A greasy helix with an arginine towards one end, flanked by strands that offer both hydrophobic side chains and exposed backbone: that is the problem this site poses. A binder has to cover the oily face closely, yet still find partners for the charge and polar groups around it. The target is a pilus assembly protein from Phyllobacterium, and the chain shown may be only one domain of it. The binder is a small three-helix protein. All structures and effects described here are computed by a prediction model, and no experiment has confirmed them.

Target sequence: MMFLLGIIVFGWSMNAMSSVRYALEETSRALQLKNSLSQNEVEALVREHVSQLRLQNISVSLAFDQPDGGFRMAHVTATYAFVVEIPLIDQYPVSYAASITVPMIAP
Starting binder sequence: SDEEERFYRYMDRLQELADEIARTGSRRDARRFKALAEEILENEPDGADDQELRSFAEMALRIVNALLQ

Predicted starting complex, target first:
């Protein structure tokens, strides 16, 4: 019978996942408003939004599809790790990849 | 987007079950949480760029199975 502790740890993981997804959404909106943001600037924005989380190995990439009809799709992907630790049982390192794709005006 | 809606809907369902388990401590509710994680693995695409839900569900199954033994 487990156990409030195990479920609380799941809650932490779910909160981290939702926070990363929200950070990607906010950063993608900023990217759509300022078409000139670099990969480093995009990563900094994502890191800022999740700065209080203890995420490991967070990496953010920005890639663009070829323009078509005056638009191009931007792909923003965050990869990160989170260690789920359950006392008296084990540690569970988990690697995640979250991605969002948004349209942008292109030349 | 459909992908974002699916993510948040699964998170809501998972959170509801987690809250119930926290209240009851019951193995029945833990099995329901397990069943939802299995549903996620069956319905989420393999090899997609976005694998957040799949990675969570895989970890959750390992942990819940260990807890239910």
């Amino acid at each position: 019978m487990m156990f409030l502790l195990g479920i609380i740890v799941f809650g932490w993981s779910m909160n981290a996942m939702s926070s990363v997804r929200y950070a990607l959404e906010e950063t993608s909106r900023a990217l759509q408003l300022k078409n000139s943001l670099s990969q480093n600037e995009v990563e900094a924005l994502v890191r800022e939004h999740v700065s209080q989380l203890r995420l490991q190995n967070i990496s953010v990439s920005l890639a663009f599809d070829q323009p078509d009809g005056g638009f191009r799709m931007a792909h923003v992907t965050a990869t990160y790790a989170f260690v789920v630790e359950i006392p008296l049982i084990d540690q569970y390192p988990v690697s995640y990849a979250a991605s969002i794709t948004v349209p942008m005006i292109a030349p | 987007s459909d992908e974002e809606e699916r993510f948040y809907r699964y998170m809501d369902r998972l959170q509801e079950l987690a809250d119930e388990i926290a209240r009851t401590g019951s193995r029945r509710d833990a099995r329901r949480f397990k069943a939802l994680a299995e549903e996620i693995l069956e319905n989420e695409p393999d090899g997609a760029d976005d694998q957040e839900l799949r990675s969570f569900a895989e970890m959750a199954l390992r942990i819940v199975n260990a807890l239910l033994q």

In the starting design, binder helix 3 lays F56, M59 and I63 against target F10, while F7 on helix 1 covers target M17. Near the arginine, target R21, binder D50 and E52 both form salt bridges. This design is the first reference.

Trial 1 makes the edits L17R, A18S, E58A and A66H. Together they are computed to be favorable, by a plain margin, and all four are carried forward. L17 and E58 have no steady target contact before or after the change, and position 18 only grazes the target helix. The clearest gain is on helix 3, where A66 lies loosely near target Y92 and H66 now packs against target I89. The larger ring probably covers more surface, though the set does not isolate its effect.

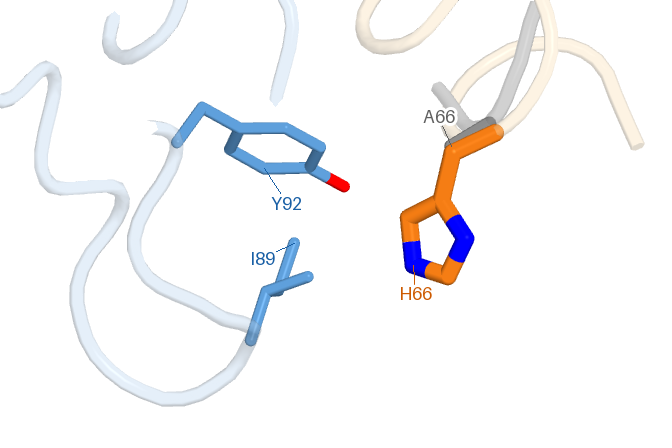
Binder edit A66H beside target I89 and Y92, with the old side chain in gray, the new one in orange and the target's residues in blue. The close-ups each come from a single predicted structure, whose polar contacts are dashed; the text counts only contacts that most of the models share.

Trial 2 combines Y8D, I21L and L67I. Predicted binding is far weaker, so the reference stays. Y8, on helix 1, packs on target R21 and hydrogen-bonds to target E25; D8 keeps neither contact. L21 and I67 still touch the hydrophobic end of the target helix, but the whole pose shifts and binder D50 loses its salt bridge to R21. Aspartate is probably too small to replace the tyrosine ring, although the other two edits may share the blame.

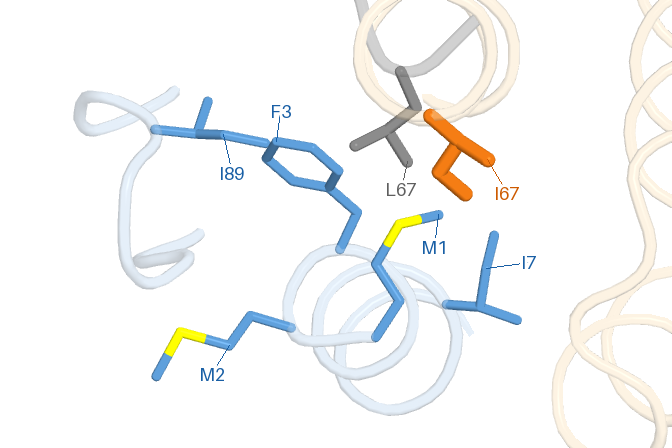
Binder edit L67I near target M1, M2, F3, I7 and I89.

Trial 3 tests E4F, F7W, A22V and D50N. The set is expected to hurt badly and is dropped. In the reference, E4 and D50 each form a salt bridge with target R21. F4 and W7 still pack around that arginine, and V22 gains contact with target L4 and I7, but N50 merely brushes R21. Removing two negative charges beside a positive one is a likely cause, and added hydrophobic contact does not make up for it.

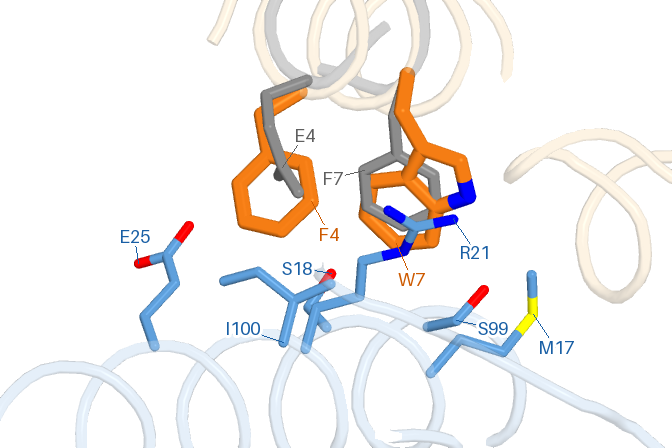
Binder edits E4F and F7W around target M17, S18, R21, E25, S99 and I100.

Trial 4 brings A22S, A30V, D50N and E52Y. It is computed to be strongly unfavorable, with no trustworthy placement for the variant, and the reference holds. E52, on helix 3, is busy: it packs on target M17, Y80, Y96 and A98, bridges to R21 and hydrogen-bonds to Y80. A tyrosine there may be too bulky for such a crowded spot, but D50N also removes a charge facing R21, so the fault cannot be assigned.

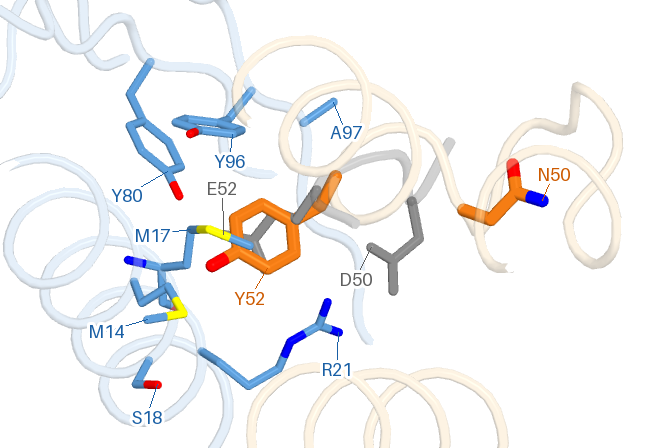
Binder edits E52Y and D50N, laid onto the earlier pose, near target M14, M17, S18, R21, Y80, Y96 and A97.

Trial 5 applies E52A, S55T and F56Y. Predicted binding is plainly stronger, and the three edits join the reference. A52 gives up the salt bridge to target R21 and the bond to Y80, and T55 moves from Y96 to Y92. Y56 keeps its packing on F10, S13, M14 and M17, and its side chain now hydrogen-bonds to both the backbone and the side chain of S13. The pose also shifts, bringing E4 into hydrogen bonds with S99 and F7 onto Y96. The hydroxyl added at position 56 plausibly helps, since it finds a polar partner within a greasy patch.

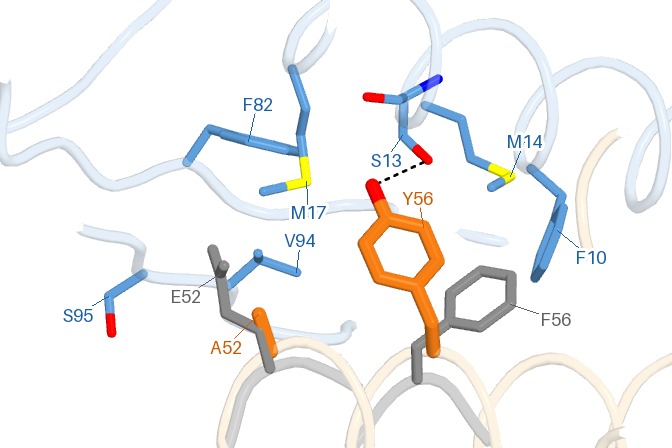
Binder edits F56Y and E52A, with the old binder laid onto the new pose, near target F10, S13, M14, M17, F82, V94 and S95.

Trial 6 pairs F7V with I63M. The pair is expected to hurt severely, no reliable pose emerges, and neither edit is kept. F7 packs on target M17 and Y96, while I63 on helix 3 sits among G6, I7, F10 and I86. Valine is much smaller than phenylalanine and probably leaves part of the M17 and Y96 surface uncovered; the share due to I63M is unknown.

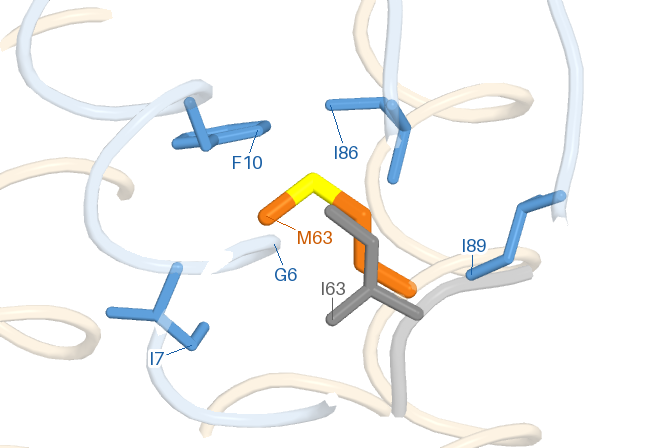
Binder edit I63M, laid onto the earlier pose, among target G6, I7, F10, I86 and I89.

Trial 7 changes F7L, Q15E, S18Y and F33L. Predicted binding is far weaker, again without a dependable pose, and the reference is unchanged. Here F7 covers M17 and Y96, F33 on helix 2 covers I7 and F10, Q15 hydrogen-bonds to N15, and the small S18 packs on I7 and F10. Losing two aromatic rings at once is a reasonable suspect, though the bulk of Y18 could matter as much.

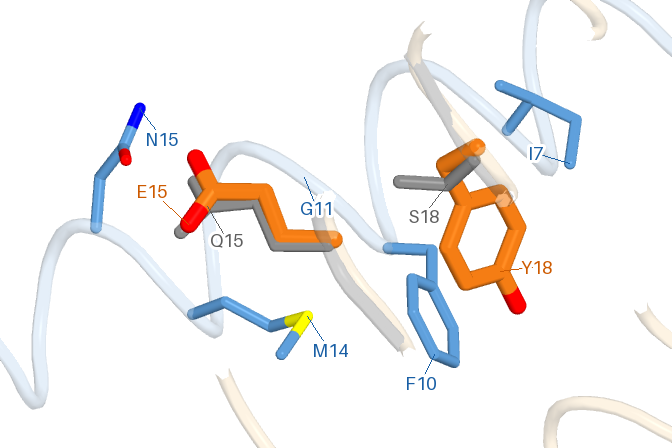
Binder edits S18Y and Q15E, laid onto the earlier pose, near target I7, F10, G11, M14 and N15.

Trial 8 holds F7K and D49E. It is computed to be strongly unfavorable and is not adopted. D49 has no steady target contact, and its replacement is also acidic, so attention falls on position 7. There a charged lysine would replace a ring resting on target M17 and Y96, probably a poor match for that largely hydrophobic surface. The variant's own contacts cannot be read with confidence.

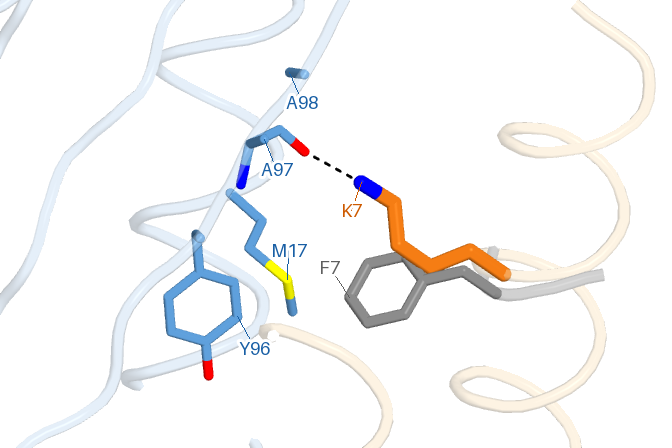
Binder edit F7K near target M17, Y96, A97 and A98.

Trial 9 tries Y8W, Q51N and L67N. The result is essentially level with the reference, which therefore stays. W8 keeps the contacts with target R21 and Y96 and adds M17 and S18. N67 still packs on F3 and gains a side-chain hydrogen bond to its backbone. Against that, E4 loses its bond to the S99 side chain, and S18 no longer reaches I7. Gains and losses may simply cancel.

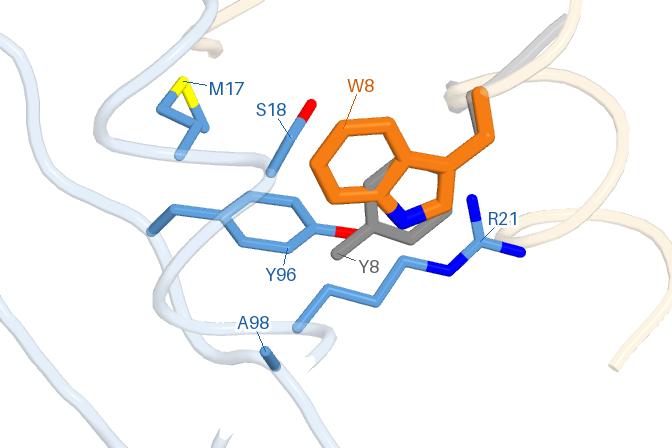
Binder edit Y8W near target M17, S18, R21, Y96 and A98.

Trial 10 sets F7V, Q15E and Y56F together. Predicted binding is weaker, a plain loss rather than a collapse, and the edits are discarded. V7 loses target M17, E15 loses its hydrogen bond to N15, and F56 loses both bonds to S13 while keeping its packing and adding F82. A new salt bridge from binder E5 to R21 does not rescue the set. The missing hydroxyl at position 56 is one likely cost among three.

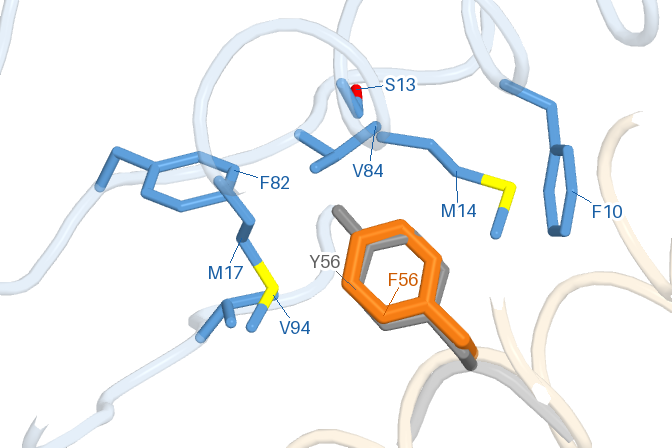
Binder edit Y56F near target F10, S13, M14, M17, F82, V84 and V94.

Trial 11 introduces E4L, Y8E, S18D and A60W. The combination is expected to hurt greatly, its pose is unreliable, and the reference remains. E4 hydrogen-bonds to S99, Y8 packs on R21 and Y96, and both S18 and A60 lie against F10. A charged D18 facing I7 and F10 is probably unwelcome, but any of the other edits could also be responsible.

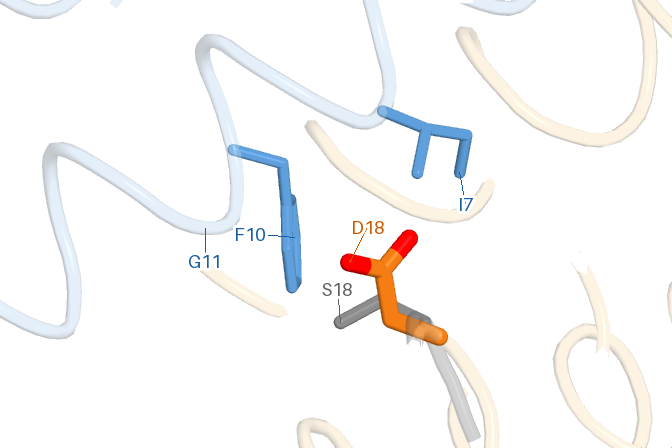
Binder edit S18D, laid onto the earlier pose, near target I7, F10 and G11.

Trial 12 consists of E4D, T55D, M59H and A60L. Predicted binding is much weaker, with no settled pose, and nothing is retained. M59 reaches target F10, V84, I86 and Y92 from helix 3, beside T55 on Y92 and A60 on F10. Histidine is more polar than methionine and probably suits this oily pocket less well, though three other changes accompany it.

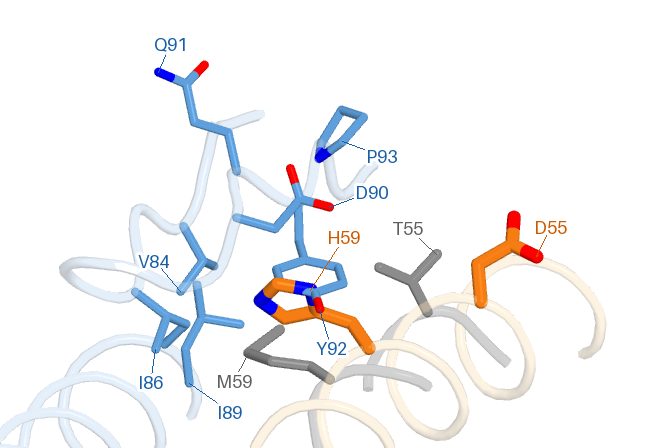
Binder edits M59H and T55D, laid onto the earlier pose, near target V84, I86, I89, D90, Q91, Y92 and P93.

Trial 13 carries E4K, F7L, Y8H and D49S. It is computed to be strongly unfavorable, and the reference is kept. E4 hydrogen-bonds to the side chain and backbone of target S99, next to F7 on M17 and Y96 and Y8 on R21 and Y96. Turning an acid into a base at position 4 also places positive charge in the neighborhood of R21, a plausible but unproven handicap.

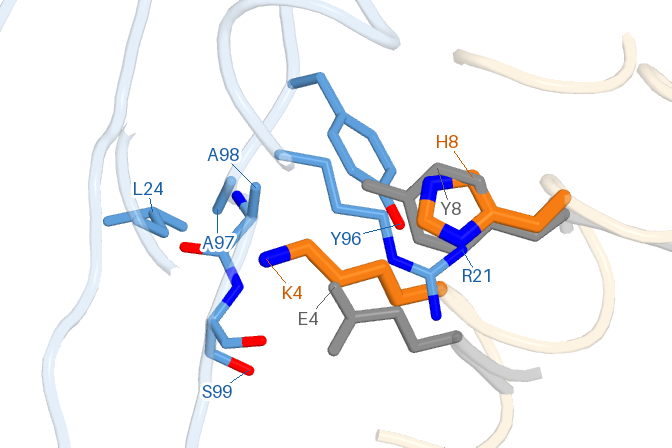
Binder edits Y8H and E4K, laid onto the earlier pose, near target R21, L24, Y96, A97, A98 and S99.

Trial 14 groups E4G, F7I, F33I and I63Y. The set is expected to hurt heavily, without a believable pose, and is rejected. Glycine has no side chain with which to keep E4's bonds to S99, and two rings become aliphatic. I63, meanwhile, sits among G6, I7, F10 and I86, where tyrosine may be too large. The trial cannot rank these losses.

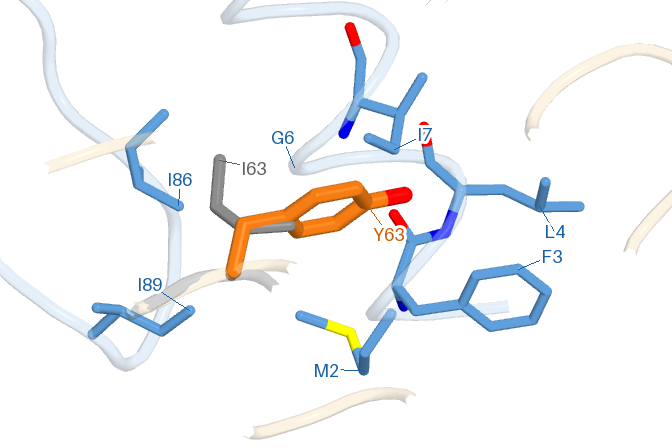
Binder edit I63Y, laid onto the earlier pose, near target M2, F3, L4, G6, I7, I86 and I89.

Trial 15 uses Q51R, M59Y and I63V. Predicted binding is far weaker, and the reference does not move. Q51 has no steady target contact at this stage, whereas M59 and I63 both sit in the hydrophobic center of the interface. Adding bulk at one and removing it at the other probably upsets the packing on F10 and I86, but no trustworthy pose shows how.

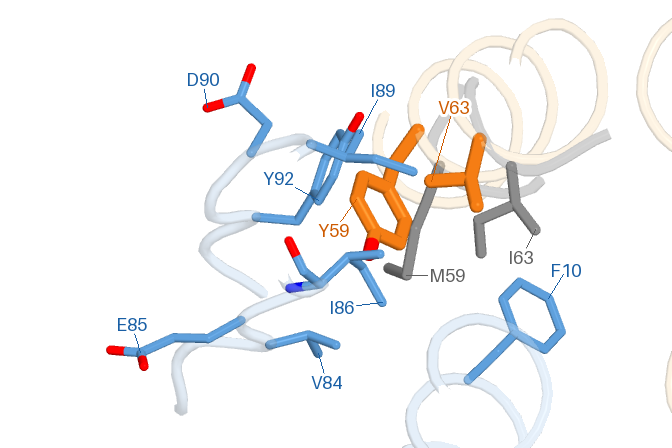
Binder edits M59Y and I63V, laid onto the earlier pose, near target F10, V84, E85, I86, I89, D90 and Y92.

Trial 16 joins F33H, Q51W and Y56D. It is computed to be strongly unfavorable and is set aside. Y56 combines broad packing on F10, M14, M17 and V94 with hydrogen bonds to S13. Aspartate could offer polarity but not the ring, and its charge probably fits poorly among those side chains. F33H and Q51W may add to the damage.

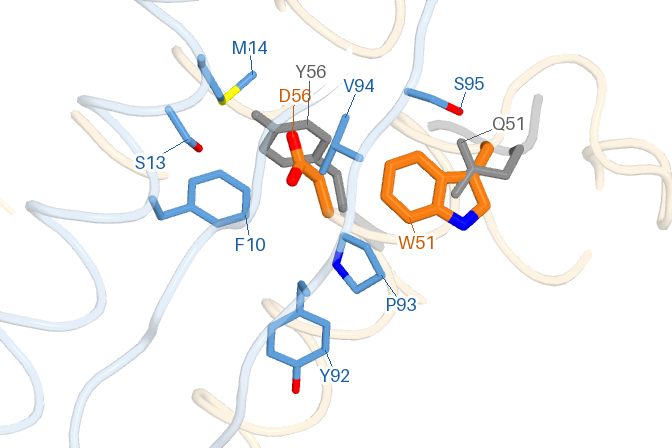
Binder edits Y56D and Q51W, laid onto the earlier pose, near target F10, S13, M14, Y92, P93, V94 and S95.

Trial 17 has Y8F and S18P. The pair is expected to hurt severely, and the reference stands. Y8F retains an aromatic ring for target R21 and Y96. S18P is the more drastic change, because proline within a helix tends to disrupt it, and S18 lies inside helix 1 against I7 and F10. That is the likelier cause, although the two are not separated.

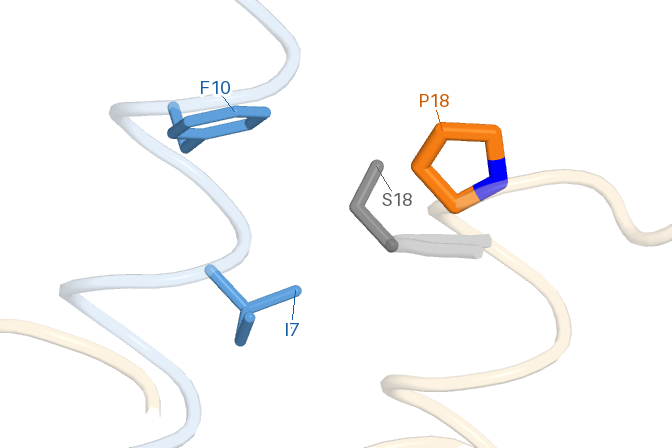
Binder edit S18P, laid onto the earlier pose, near target I7 and F10.

Trial 18 makes Q15K and I21L. Predicted binding is plainly stronger, and both edits are carried forward. K15 loses the hydrogen bond to target N15 but packs on G11 as well as M14; L21 stays on I7. Several neighboring contacts disappear, including L14 on M14 and S18 on I7. The longer lysine may cover the helix better, but the contacts do not fully explain the gain.

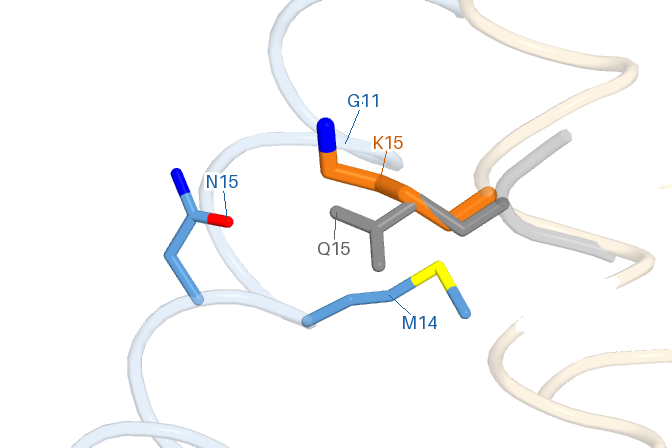
Binder edit Q15K near target G11, M14 and N15.

The reference after this trial is the best design overall, and its predicted binding is far stronger than that of the start.

Final binder sequence: SDEEERFYRYMDRLKERSDELARTGSRRDARRFKALAEEILENEPDGADDQALRTYAAMALRIVNHLLQ

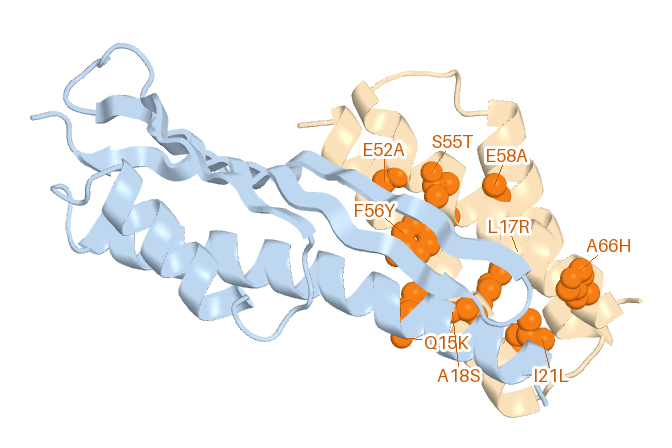
The whole final complex, with the target in pale blue, the binder in pale orange and the side chains that differ from the start as orange spheres.

The predictions favor a binder that centers on target F10 and surrounds it with fitted hydrophobic side chains. M59 and I63 carry much of that core, with F33 and the small A60 beside them; every set that alters one of these is computed to be far worse, though always with other edits present. Position 56 favors tyrosine, which joins aromatic packing to hydrogen bonds with S13: the set that adds it does better, and those that replace it do worse.

On helix 1, the predictions favor phenylalanine at position 7, over M17 and Y96, and glutamate at position 4, which reaches S99. No replacement tried at either succeeds, but none is tested alone. Position 8 seems to want an aromatic ring near R21, with tryptophan tolerated in a neutral set. Position 18 is best kept small, uncharged and free of proline. At position 15, lysine appears in a favorable pair and glutamate only in unfavorable sets. Leucine at position 21 appears in both a poor set and a good one, so its company matters.

Around the edge, alanine at position 52 is favored over tyrosine, and histidine at 66 belongs to a favorable set. Q51 finally hydrogen-bonds to P93 and S95, and R62, never varied, pairs with D90; both look worth keeping. The main things to avoid are charge against the oily helix, extra bulk in the tight core, and several changes to core positions at once.